A binder for this site on a MerR family transcriptional regulator from Spirochaetota faced a mixed chemical problem. The target's helices offered methionine, leucine, proline and cysteine side chains for burial, but among and beside them lay hydroxyls and charged groups that pay a price when taken out of water. The binder, a nanobody, had to cover the first kind without stranding the second.

Target sequence: MKGYSTGEVETMLDLPASTLRFWEKEVPFLAPRKDVFGRRVYTPLDLCVLSRLKYLALSRKLGLKAACRTMETELMLGDHSMKADIIALRTSLYALVSDLRALRESR

Starting nanobody: QVQLQESGGGLVQPGGSLRLSCAASGDIVSLLITGWYRQSPGKQRELVATIFFDGTRNHVYSVKGRFTISRENAKNAWYLQMNSLKPEDTGVYYCHADTFSEPESWGQGTQVTVSS

The two are predicted to dock like this:
Amino acid sequence: MKGYSTGEVETMLDLPASTLRFWEKEVPFLAPRKDVFGRRVYTPLDLCVLSRLKYLALSRKLGLKAACRTMETELMLGDHSMKADIIALRTSLYALVSDLRALRESR
Amino acid sequence: QVQLQESGGGLVQPGGSLRLSCAASGDIVSLLITGWYRQSPGKQRELVATIFFDGTRNHVYSVKGRFTISRENAKNAWYLQMNSLKPEDTGVYYCHADTFSEPESWGQGTQVTVSS
Repeated sequence: MKGYSTGEVETMLDLPASTLRFWEKEVPFLAPRKDVFGRRVYTPLDLCVLSRLKYLALSRKLGLKAACRTMETELMLGDHSMKADIIALRTSLYALVSDLRALRESR
Repeated sequence: QVQLQESGGGLVQPGGSLRLSCAASGDIVSLLITGWYRQSPGKQRELVATIFFDGTRNHVYSVKGRFTISRENAKNAWYLQMNSLKPEDTGVYYCHADTFSEPESWGQGTQVTVSS
């Protein structure tokens, strides 16, 4: 299964495992899968979510609760105050769907 | 399919500098996570630095202050500026990308040799 281990995420995001576990408990849209041995497997999208949470909660000093509310609004796609970073994620998702449909239909 | 091509490796003296480049081509929708890894002889491939779609960067401790990752989204390219090179930086450097459509793409590697 493609994904990142907790240790790889700690290194890539410079976040301790205790923070990752705490955020999983407190953040409803952060739910990494577990493998057959019960070990967490983070997808690239999970890492992008974690990177955004880190920026909002720690760098912008909003705290986790406000960072979650901000991200929930941005991910729901109806918030005109959405930051360019989350718009890029949304755009990338829609671009992917568009490209796949175009490849099926025009080729 | 996404293809990654490294360039910029070579032989340098300790204290020297190199700049690695990676260019992505193919069916690229979005570069979510891009980075550089390296593999020294007899060791496992290890992370050197990452840069996320939003510009967030992280460098492993052993290269902080000496290496800098950067990214040009318009060109689907990212770079590793390597300063103050040490013999322990010797290895094959691989660029790495996770796109939305194709996770875990790797370049073929470029050799960096720091020899005194």

All structures and binding outcomes here were computed, and none was tested by experiment. Residues are numbered sequentially along each chain, without an antibody numbering scheme, and every mutation was made in the binder.

In the starting design, the first lead, CDR2 placed F52 against target L13, L47, C48 and S51. I33 in CDR1 rested on target P44 and L47, and the binder's own L47, a framework residue, on target T11 and M12. CDR3 reached target K2, Y4, P44 and L93.

The first variant combined V29K in CDR1 with T50K and F53M in CDR2, and was predicted to bind far less tightly than the current lead. V29 had made no lasting contact, T50 had grazed target M12, and F53 had lain against target C48. The variant had no reliable pose. A lysine charge beside a methionine may have been costly, but the three mutations could not be separated.

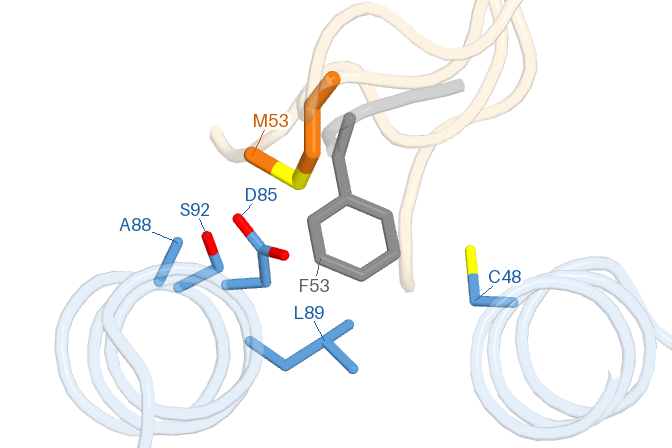
F53M overlaid on the lead's pose near target C48 and L89, with the old side chain gray, the new one orange and target residues blue. These views use one predicted model apiece and draw its polar contacts as dashes; the discussion ignores those that don't recur across predictions.

Together, L32F in CDR1 and D98F and E104Q in CDR3 sharply decreased the predicted affinity. L32 had brushed target P44 and C48, and E104 target K2, while D98 had hydrogen-bonded to target Y4 and sat against Y4 and P44. Phenylalanine cannot make that bond, which was one possible reason why no convincing complex emerged.

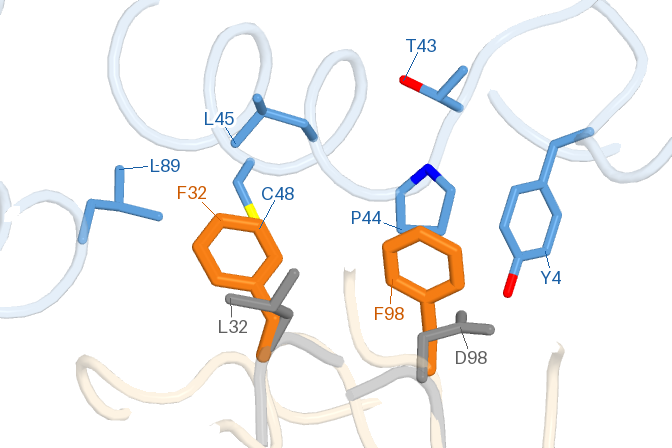
L32F and D98F superimposed on the lead's pose, with target Y4, P44, L45 and C48.

For the binder carrying L32Y alone, the modelled association was strongly disfavored relative to the current lead. A leucine in light contact with target P44 and C48 had become a larger, rigid ring, and the pose became uncertain. Light contact evidently need not mean spare room, and the position may have been too confined for tyrosine.

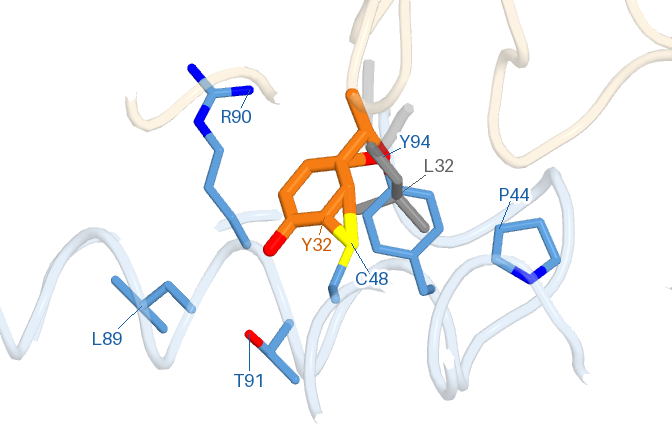
L32Y with target P44, C48 and L89.

In comparison to the current lead, the binder carrying D98N showed a large loss of predicted affinity, with no dependable pose. Asparagine keeps nearly the shape of aspartate but gives up the charge and swaps an acceptor oxygen for a donor group. The hydrogen bond to target Y4 therefore seemed to need the carboxylate, a stronger acceptor for a phenolic hydroxyl.

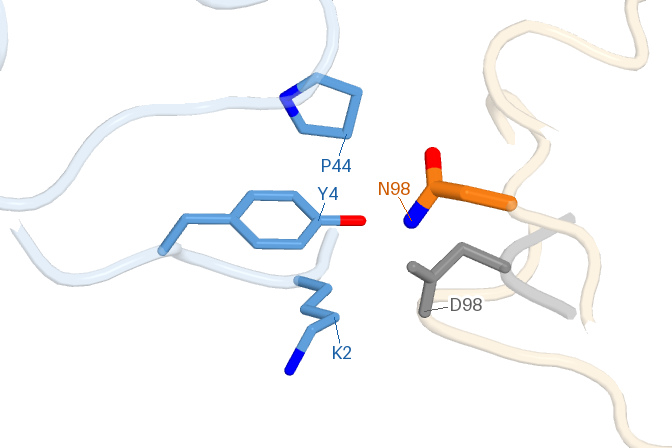
D98N with target K2, Y4 and P44.

With D54N in CDR2, the binder likely ranked far below the current lead. D54 had no persistent contact with the target, so the contacts did not explain why the variant could not be placed with confidence. An effect on loop shape or overall charge was conceivable.

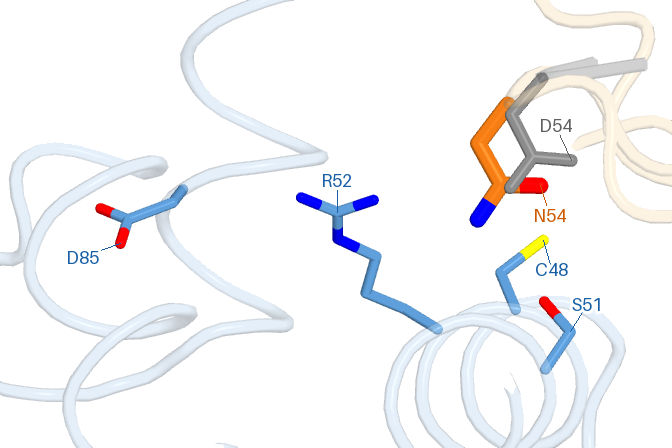
D54N with target C48, S51, R52 and D85.

Of the two, the current lead and the F53Y variant, neither was predicted to be the better binder. Tyrosine lay against target C48 just as phenylalanine had, suggesting that the ring made the contact and the hydroxyl was merely tolerated. Binder T50 gained a hydrogen bond to the backbone of target M12, to no evident benefit. The lead kept F53.

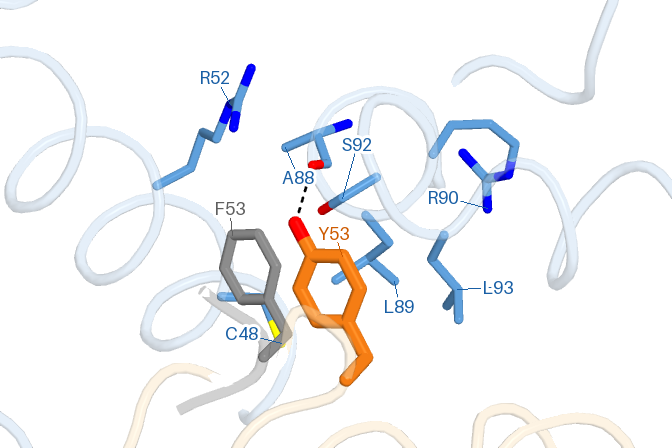
F53Y with target C48, R52 and L89.

The variant bearing I33F, F52K and D98Y was expected to bind much less tightly than the current lead, and it yielded no trustworthy pose. It enlarged the side chain on target P44 and L47, replaced the ring on target L13, L47, C48 and S51 with a charged chain, and removed the carboxylate at target Y4. Any of these might have been enough.

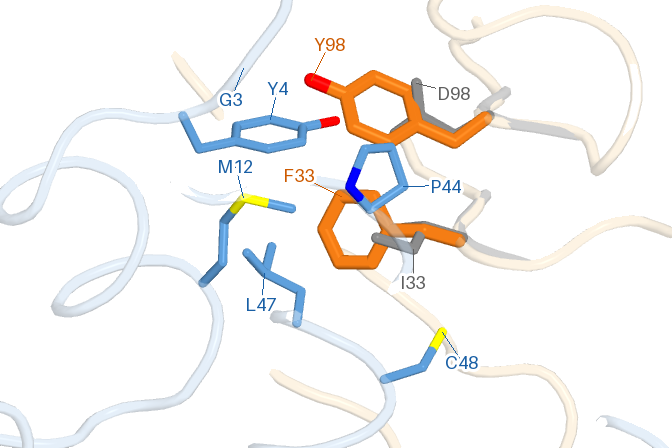
I33F and D98Y laid onto the lead's pose, with target Y4, P44, L47 and C48.

Within CDR1, the S30T mutation decreased the binder's predicted affinity. Serine had not engaged the target in any stable way, yet the added methyl group left the pose in doubt. The contacts offered no explanation, although a branched side chain can alter a loop's preferred conformation.

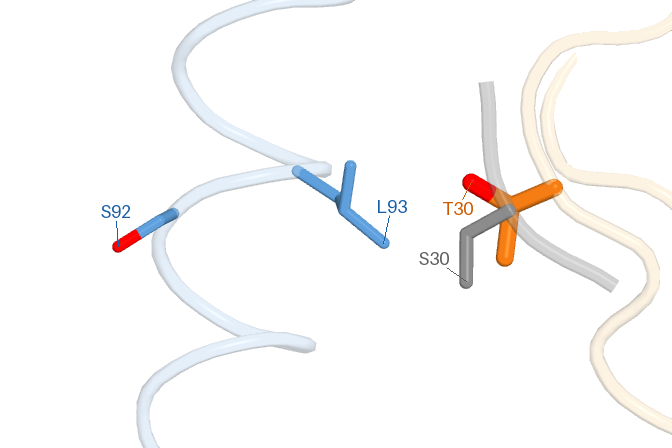
S30T with target S92 and L93.

For the binder carrying N58Y in CDR2 with F100I and E102N in CDR3, the computed association was favored over the current lead. N58 had touched target M12 and hydrogen-bonded to the backbone of target T11. Y58 instead spread over target M12, L13 and S51 and hydrogen-bonded to S51, which suited a patch that was nonpolar apart from a hydroxyl. I100 only skimmed target A88 and S92, whereas F100 had rested on L93, and position 102 had no regular contact before or after.

Tyrosine was the most plausible contributor, though this variant did not isolate it. All three mutations were carried forward. In the new lead, binder L32 lay against target L45, T50 against target M12, and E104 formed a salt bridge with target K2.

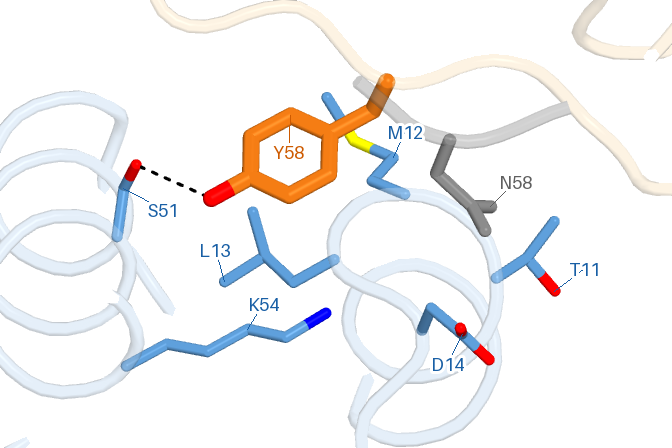
N58Y with target T11, M12, L13 and S51.

Compared with the current lead, the binder carrying L32Y, Y58V and N102D showed a steep loss of predicted affinity and had no credible pose. Valine was too short to reproduce tyrosine's reach across target M12, L13 and S51, and it had no hydroxyl. However, L32Y had already been damaging in the starting design, and N102D added a charge, so the cause remained ambiguous.

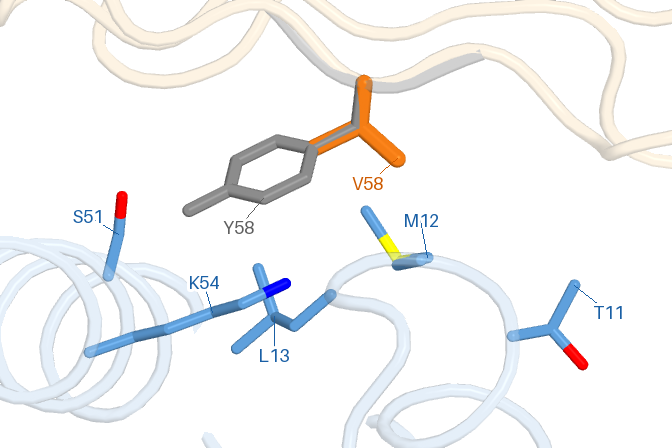
Y58V modelled onto the lead's pose, with target M12, L13 and S51.

With L32M, I33T and E104S, the binder was predicted to rank far below the current lead, and its placement was unresolved. Methionine put a more flexible chain where leucine had met target L45, threonine brought a hydroxyl to nonpolar target P44 and L47, and serine could not keep the salt bridge to target K2. Each was a reasonable suspect.

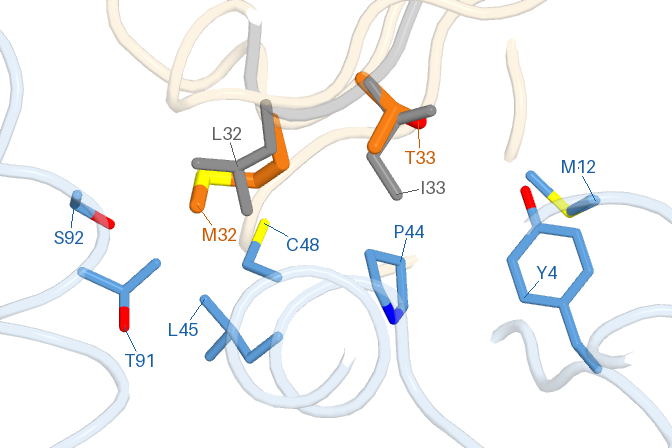
L32M and I33T overlaid on the lead's pose, with target P44, L45 and C48.

Between the current lead and the variant with L32K, Y58A and E104P, the better predicted binder was the lead, by a wide margin. No reliable complex was obtained. Lysine brought charge to the contact with target L45, alanine removed the ring and hydroxyl that had met target M12, L13 and S51, and proline removed the acid paired with target K2. Their separate costs were unknown.

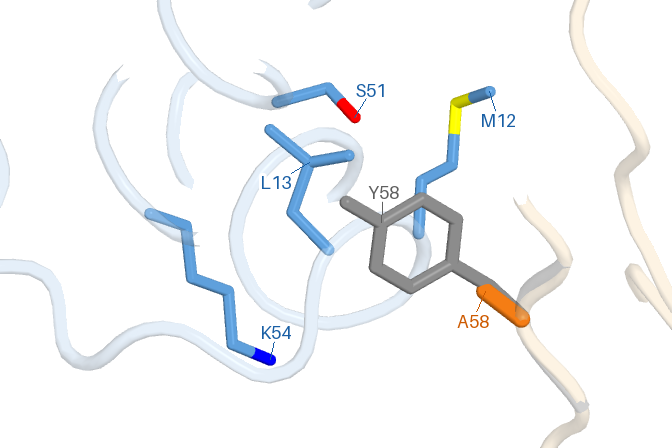
Y58A superimposed on the lead's pose, with target M12, L13, S51 and K54.

The Y58F variant was predicted to bind far less tightly than the current lead, and it too lacked a settled pose. Only a hydroxyl had been removed. Since phenylalanine could in principle still cover target M12 and L13, the result suggested that the hydrogen bond to target S51 was important for holding the ring there.

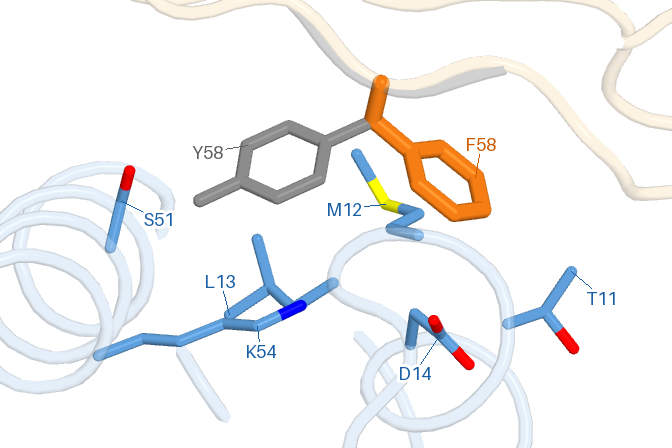
Y58F laid onto the lead's pose, with target M12, L13 and S51.

Within CDR2, the combination of T50R, F52Y and T56R greatly decreased the predicted affinity and left no well-defined pose. T50 had lain on target M12, F52 on the largely nonpolar patch around target L13 and L47, and T56 had just reached target S51. Two long cations and an extra hydroxyl may have been hard to accommodate there, but none was tested alone.

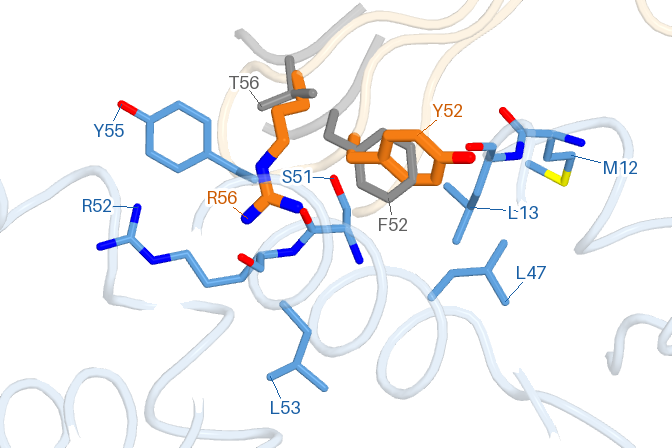
F52Y and T56R overlaid on the lead's pose, with target L13, L47, S51 and Y55.

For the binder carrying T56I, the predicted association was favored over the current lead. Where threonine had scarcely met target S51, isoleucine settled against target Y55, and binder F53 gained a contact with target M82. Isoleucine keeps threonine's branching but replaces the hydroxyl with hydrocarbon, which probably made it a better partner for an aromatic ring. This variant became the lead.

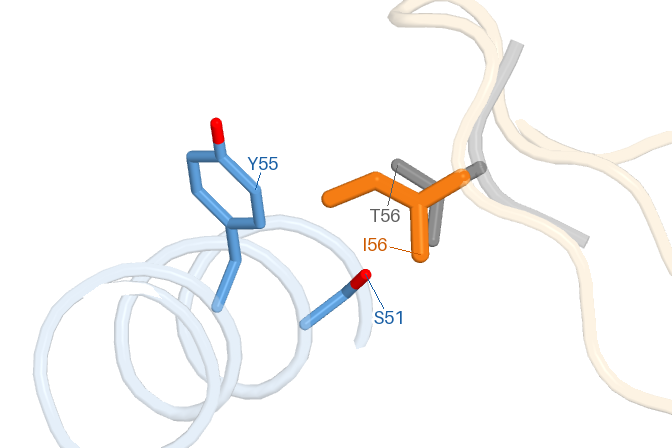
T56I with target S51 and Y55.

Relative to the current lead, the binder carrying the reversion Y58N showed a large loss of computed affinity. The pose shifted. Asparagine still touched target M12 and L13, and it hydrogen-bonded to target K54 and the M12 backbone, but the bond to target S51 was gone, as was binder F53's contact with target M82. Other hydrogen bonds apparently could not substitute. Taken with Y58F, this implied that position 58 was best served by ring and hydroxyl together.

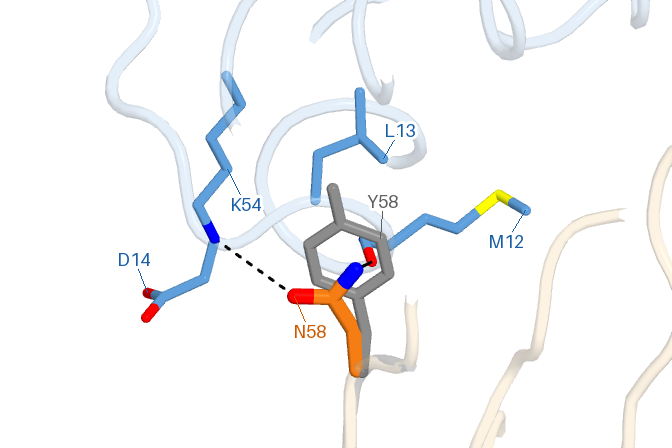
Y58N with target M12, L13, D14 and K54, the previous binder laid onto the new pose.

With P103T in CDR3, the binder likely ranked above the current lead. Proline had made no consistent contact in that lead, and threonine only grazed target K2. The larger changes lay elsewhere: binder N102 gained a backbone-to-backbone hydrogen bond with target K2 and a contact with target T43, while binder F52 reached target M12. Removing proline's constraint may have let the loop lie along the target's N-terminus. The mutation was kept.

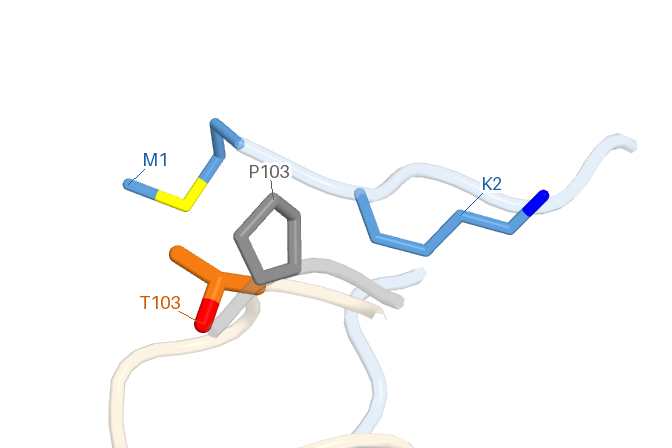
P103T with target M1 and K2.

This variant was the best design overall. It carried T56I, N58Y, F100I, E102N and P103T, had a confidently modelled interface, and was predicted to bind far better than the start.

Final nanobody: QVQLQESGGGLVQPGGSLRLSCAASGDIVSLLITGWYRQSPGKQRELVATIFFDGIRYHVYSVKGRFTISRENAKNAWYLQMNSLKPEDTGVYYCHADTISNTESWGQGTQVTVSS

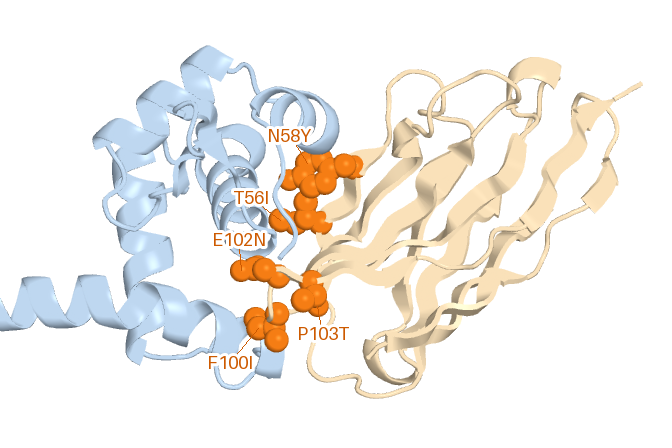
The final complex, with the target pale blue, the binder pale orange and the side chains that differ from the start as orange spheres.

The predictions favored a nonpolar core with a few precisely placed polar groups. On the target's helices, they favored binder F52 over M12, L13, L47, C48 and S51, supported by the aliphatic L32 and I33 around target P44 and by binder L47 and T50 on target M12. Position 53 accepted either phenylalanine or tyrosine against target C48. Position 56 did better with isoleucine on target Y55, and position 58 called for tyrosine, covering target M12 and L13 while bonding to S51. Near the target's N-terminus, the favored design had aspartate at 98 for target Y4 and glutamate at 104 for target K2. Threonine in place of proline at 103 accompanied N102's hydrogen bonds to the backbone of target K2 and L45.

The predictions argued against tyrosine at 32, neutralizing D98, and stripping the ring or hydroxyl from Y58. They also disfavored D54N and S30T, although neither original residue made a steady contact. Every variant that added lysine or arginine fared poorly, but always alongside other mutations, so that warning was less certain.